Researcher: A loop tyrosine sits beside a helical patch on our target, the archaeal DNA/RNA-binding protein Alba. The target sequence is: MLSEQRRVTVGNKPLSNYIALVSTFLSQGVKEVVIRGKGENISKAVDLYNILHRRLGDYLKLTNVSIGTERVGGRAVSYIEITLQRTY

The starting nanobody, numbered sequentially, is: QVQLQESGGGLVAAGGSLRLSCAASGNLSSFSYLGWYRQAPGKERELVASIIGDILPLYADSVKGRFTISRDNAKNTVYLAMASLKPEDTAVYYCAADTSTRAARYAKTGAGVAYWGQGTQVTVSS

Modeller: That is Alba's Tyr59, which the binder's CDR2 meets along with the helices, while CDR3 reaches Alba's Asp58 and Tyr88. All structures and binding effects here are computed, not measured. Each round modifies the incumbent, the best design so far.

Researcher: First come G53W and L56I in CDR2. Gly53 grazes Alba's Arg55 and Leu56; the binder's own Leu56 lies against Alba's Ser23, Leu26, Ser27, Leu56 and Tyr59. Is the predicted effect on affinity positive, negative or null?

Modeller: Negative. No reliable pose emerges, so neither substitution can be singled out. The starting design stays.

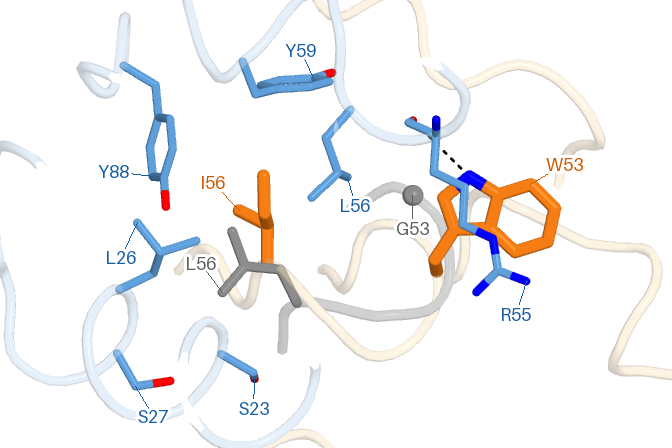
L56I and G53W near Alba's Arg55, Leu56 and Tyr59, with old side chains gray, new ones orange and target residues blue. In every panel, a dashed line is a polar contact in that particular model; some don't hold up in repeat predictions, and the text doesn't count them.

Researcher: Next, G53W comes with A103G, at a CDR3 alanine without steady contact. Should I expect better or worse binding if I order it?

Modeller: Better, by prediction, and it becomes the incumbent. Trp53 rests on Alba's Arg55, and both it and Gly103 hydrogen-bond to that residue's backbone. The pose shifts, bringing binder Leu56 and Leu58 onto Tyr88. Glycine may allow a closer approach, while the indole covers arginine's long side chain.

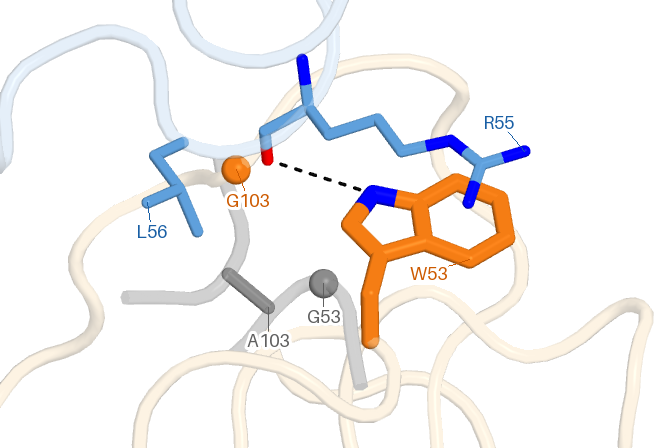
A103G and G53W beside Alba's Arg55 and Leu56, with the old binder overlaid on the new pose.

Researcher: Binder Leu56 now touches Alba's Leu26, Leu56, Tyr59 and Tyr88, and Thr101 brushes Arg54. Do L56I and T101V weaken the interaction?

Modeller: Yes, greatly, in the prediction. The pose is too uncertain to explain why, and the pair is dropped.

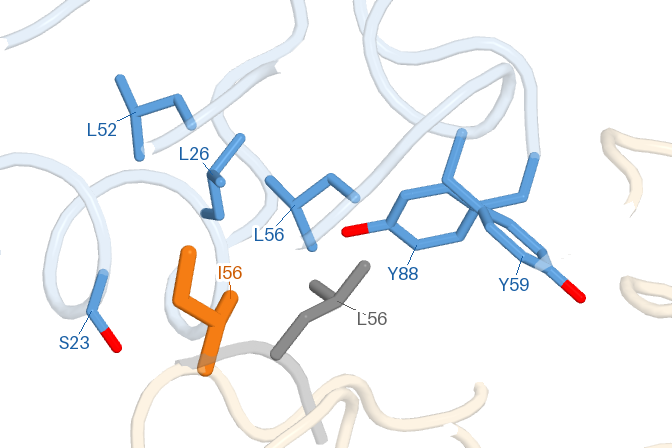
L56I among Alba's Leu26, Leu56, Tyr59 and Tyr88.

Researcher: Take T101V with P57W and G112P. Pro57 leans on Alba's Ser27; Gly112 has no lasting contact. Might binding be poorer?

Modeller: No; it should bind better, and all three carry forward. Trp57 only skims Alba's Ser23, Val101 skims Arg55 and Pro112 stays clear, so contacts don't explain the gain.

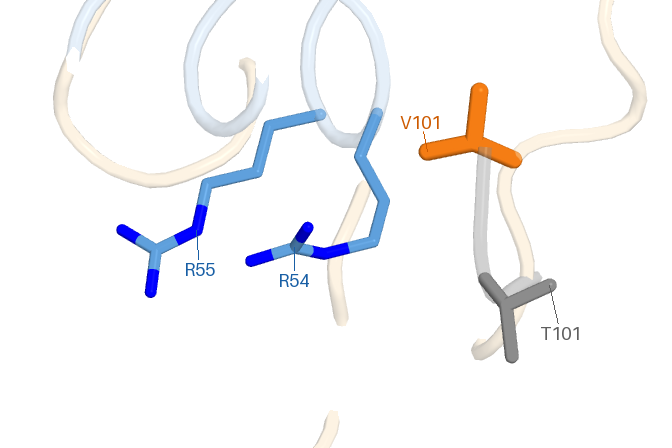
T101V near Alba's Arg54 and Arg55.

Researcher: W53G and W57P remove the tryptophans at Alba's Arg55 and Ser23, while R105K replaces an arginine grazing Asp58. Which way does predicted affinity move?

Modeller: Down, so the incumbent holds. Lys105 settles against Asp58, but Gly53 lacks the hydrogen bond and packing at Arg55, and other CDR2 contacts with Ser23 and Tyr59 disappear. Those losses plausibly outweigh the addition.

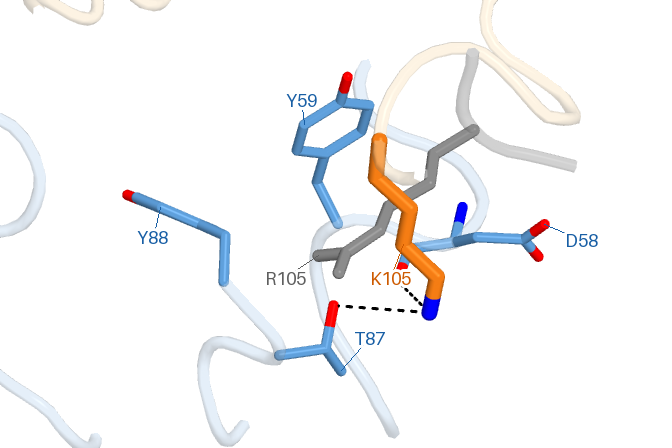
R105K near Alba's Asp58, Tyr59 and Tyr88.

Researcher: Now L56I, in that same hydrophobic cluster, joins S32K in CDR1 and T109S in CDR3, neither steadily touching Alba. Is this a better or worse one to order?

Modeller: Better; predicted binding improves, and all three stay. Ile56 keeps the leucine's four partners and the others remain off the interface, leaving the cause unclear. Isoleucine's fit apparently depends on the surrounding sequence.

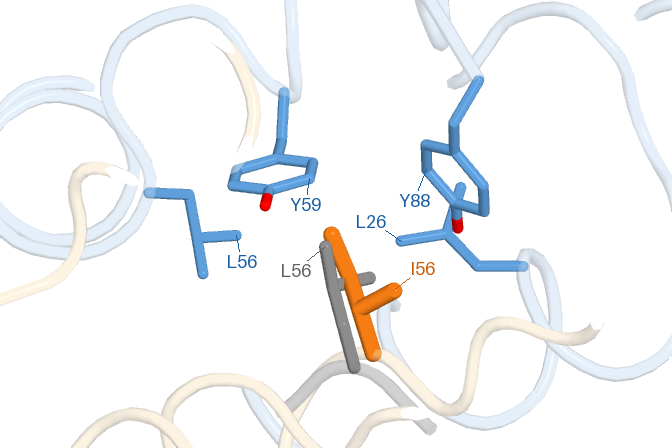
L56I against Alba's Leu26, Leu56, Tyr59 and Tyr88.

Researcher: Tyr33 brushes Alba's Tyr59, and Tyr106 has no steady partner. Do Y33K and Y106E loosen the complex?

Modeller: Yes, the modelled interaction weakens, and neither is adopted. Both new residues graze Tyr59. Trp53 gains contact with Alba's Leu56 and Arg102 a backbone hydrogen bond to Tyr59, but Ile56 leaves Leu26. More contacts need not mean a better fit.

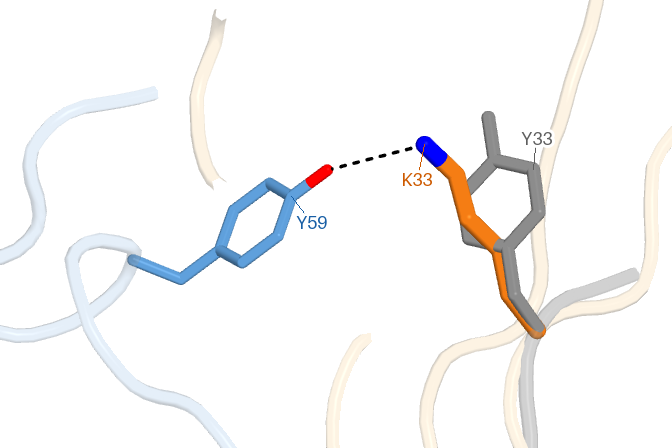
Y33K beside Alba's Tyr59.

Researcher: Might Y106E with A107G, both at positions without stable contact, bind more poorly?

Modeller: Yes, poorer binding is expected, so the incumbent remains. Neither engages Alba, yet binder Ala104 comes off Tyr59. Glycine could be making CDR3 too flexible.

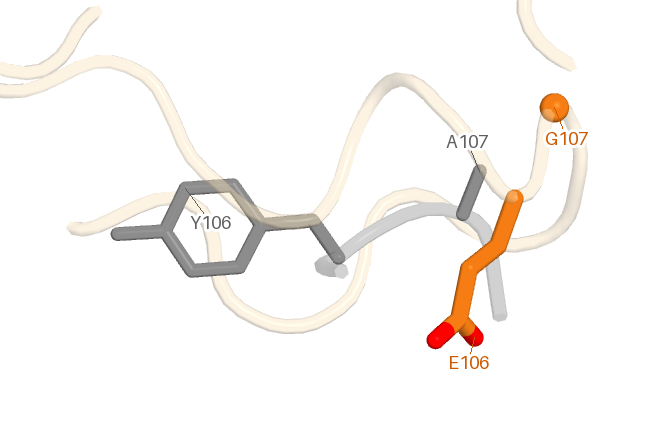
Y106E and A107G, with the old binder overlaid on the new pose and no target residue close enough to draw.

Researcher: Y33K, at the edge of Alba's Tyr59, comes with T99L and A111G, both off the interface. Is the computed effect positive, negative or null?

Modeller: Negative, and they are discarded. Lys33 still grazes Tyr59, the others gain no partner, and Ile56 again loses Leu26. Both Y33K variants share that loss, so Tyr33 may support CDR2, though it is never changed alone.

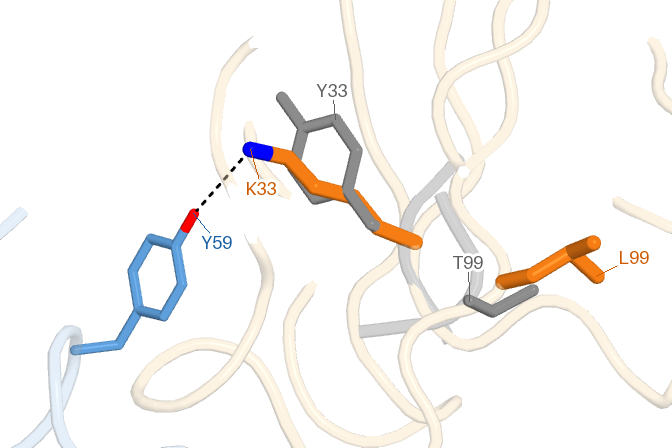
Y33K and T99L, with Alba's Tyr59.

Researcher: Consider W53E, V101W and G103W. Trp53 holds Alba's Arg55, Val101 now sits on Tyr59, and Gly103 brushes that ring. Would I be ordering a stronger or weaker binder?

Modeller: Far weaker, by prediction, with no credible pose; the incumbent stands. Two bulky indoles might crowd Tyr59, but the packing of Trp53 is also at stake.

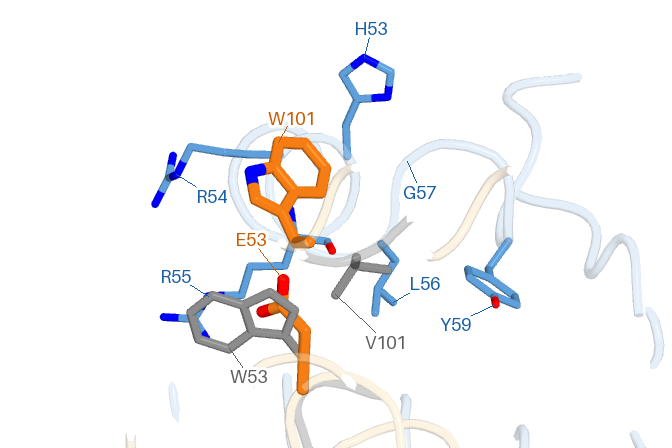
V101W and W53E near Alba's Arg55, Leu56 and Tyr59, with the variant overlaid on the earlier pose.

Researcher: Asp54 skims Alba's Ser23, Leu58 rests on Tyr88, and Gly103 borders Tyr59. Do D54L, L58F and G103L weaken the interaction?

Modeller: Yes, predicted binding falls steeply, and they are rejected. The model cannot place the binder reliably. Added bulk at 58 or 103 may be responsible.

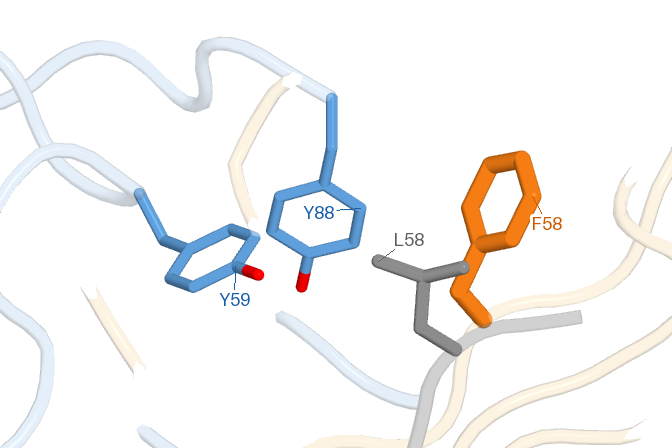
L58F beside Alba's Tyr59 and Tyr88.

Researcher: Ile55 covers Alba's Ile19, Ser23 and Leu56, with a backbone hydrogen bond to Ser23; Ile56 occupies the neighbouring cluster. Might I55V with I56L bind less well?

Modeller: Yes, much poorer binding is expected, so both isoleucines stay. The restored leucine keeps the same partners, and Val55 retains the hydrogen bond but stops packing against Ser23. One missing carbon may leave a gap, although both substitutions could contribute.

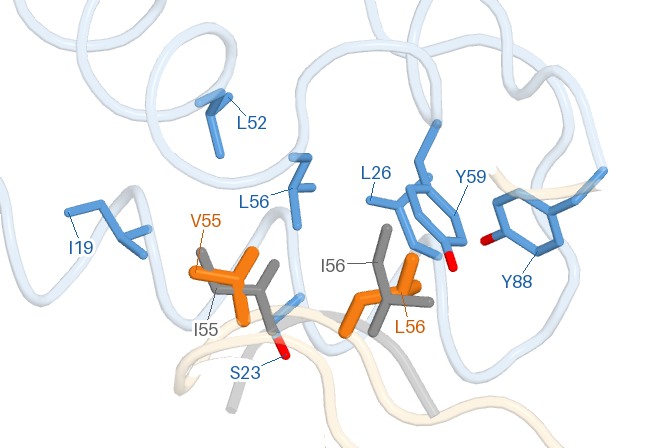
I55V and I56L near Alba's Ile19, Ser23, Leu56 and Tyr59.

Researcher: L58V shortens the leucine on Alba's Tyr88, and Y106E replaces the unengaged tyrosine. What is their predicted effect on affinity?

Modeller: Positive; this is the new incumbent. Val58 touches both Tyr59 and Tyr88, while Glu106 has no steady contact. A compact branched side chain may suit those two rings, though valine is not tested alone.

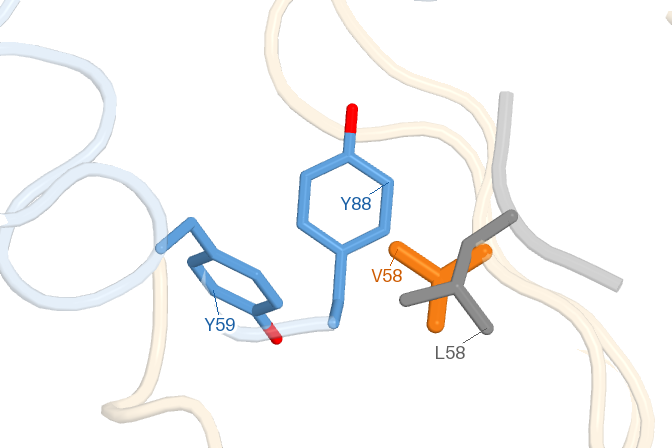
L58V with Alba's Tyr59 and Tyr88.

Researcher: Ile52 and Ile56 both contact Alba's Leu56 and Tyr59, Ile56 also reaches Tyr88, and Gly103 skirts Asp58 and Tyr59. Is I52V, I56S and G103L a better or worse order?

Modeller: Much worse, as modelled, and it is set aside without a dependable pose. Smaller side chains probably underfill the hydrophobic patch, and every variant enlarging Gly103 has fared badly.

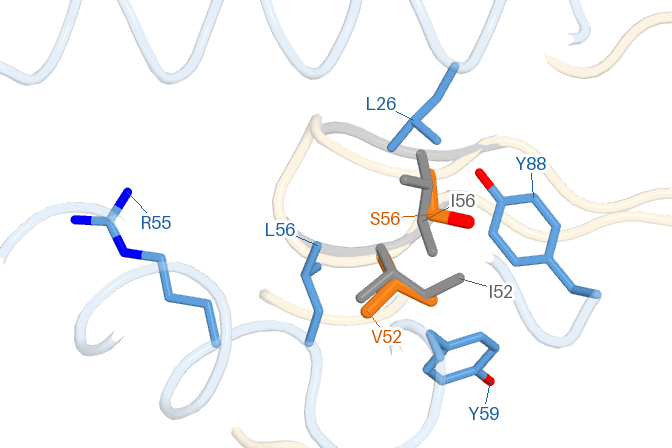
I56S and I52V near Alba's Leu56, Tyr59 and Tyr88, with the variant overlaid on the earlier pose.

Researcher: Trp53 grips Alba's Arg55, while Trp57 lightly touches Ser23 and Tyr88. Do W53E and W57L weaken binding?

Modeller: Yes, sharply, in the prediction; both tryptophans stay. Glu53 forms a salt bridge and backbone hydrogen bond with Arg55 and packs against it and Alba's Leu56. Leu57 only grazes Tyr88. An exposed charge pair may not compensate for losing two broad aromatic surfaces.

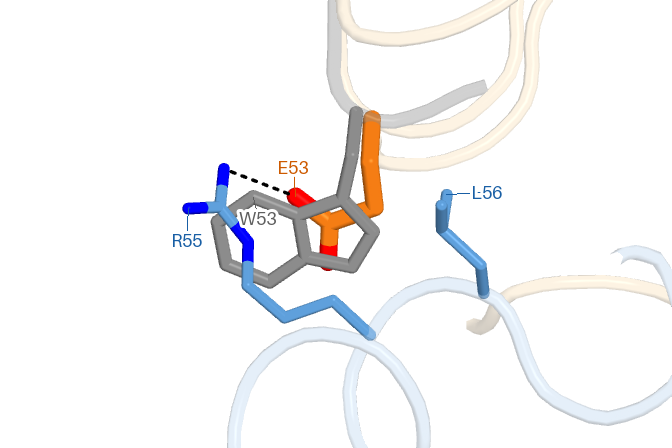
W53E beside Alba's Arg55 and Leu56.

Researcher: I55P and I56N replace the isoleucines spanning Alba's Ile19, Ser23, Arg55, Leu56, Tyr59 and Tyr88; R105G removes an arginine now without steady contact. Might binding suffer?

Modeller: Yes, far poorer binding is expected, with no trustworthy pose, so the incumbent stays. Proline has no backbone NH to donate, potentially costing the Ser23 bond, and polar asparagine likely suits the hydrophobic patch poorly.

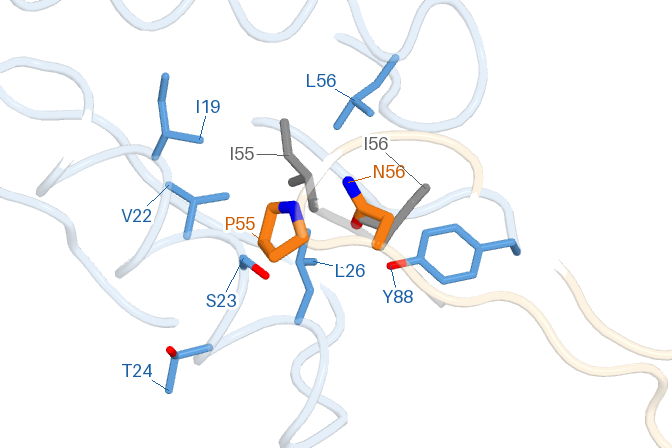
I56N and I55P near Alba's Ile19, Ser23, Leu56 and Tyr88, with the variant overlaid on the earlier pose.

Researcher: Which design is best overall?

Modeller: The one from the L58V and Y106E round, predicted to bind far better than the start, with a confident interface. It also carries S32K, G53W, L56I, P57W, T101V, A103G, T109S and G112P. Its sequence is: QVQLQESGGGLVAAGGSLRLSCAASGNLSSFKYLGWYRQAPGKERELVASIIWDIIWVYADSVKGRFTISRDNAKNTVYLAMASLKPEDTAVYYCAADTSVRGAREAKSGAPVAYWGQGTQVTVSS

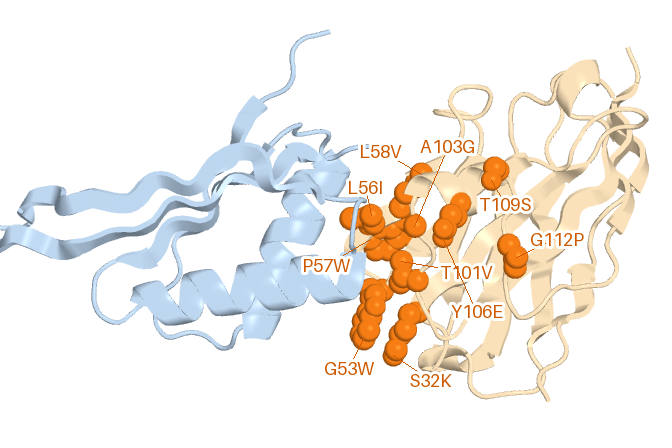
The final complex, with Alba pale blue, the binder pale orange and side chains differing from the start as orange spheres.

Researcher: So what does Alba want from a binder?

Modeller: The predictions favor branched hydrophobic side chains in CDR2: Ile52, Ile55 and Ile56 around Alba's Leu56, with Ile55 also covering Ile19 and hydrogen-bonding to Ser23, and Val58 against Tyr59 and Tyr88. They favor tryptophan at binder position 53, on Alba's Arg55. In CDR3, Val101 and Ala104 rest on Tyr59, Ala104 makes a backbone hydrogen bond to Asp58, and position 103 is best kept small.

They disfavor shrinking the CDR2 isoleucines or making them polar, giving up the two tryptophans, lysine at 33, and bulk near Alba's Tyr59. Because the substitutions come in groups, these preferences are inferences, and a residue that disappoints in one combination can serve in another.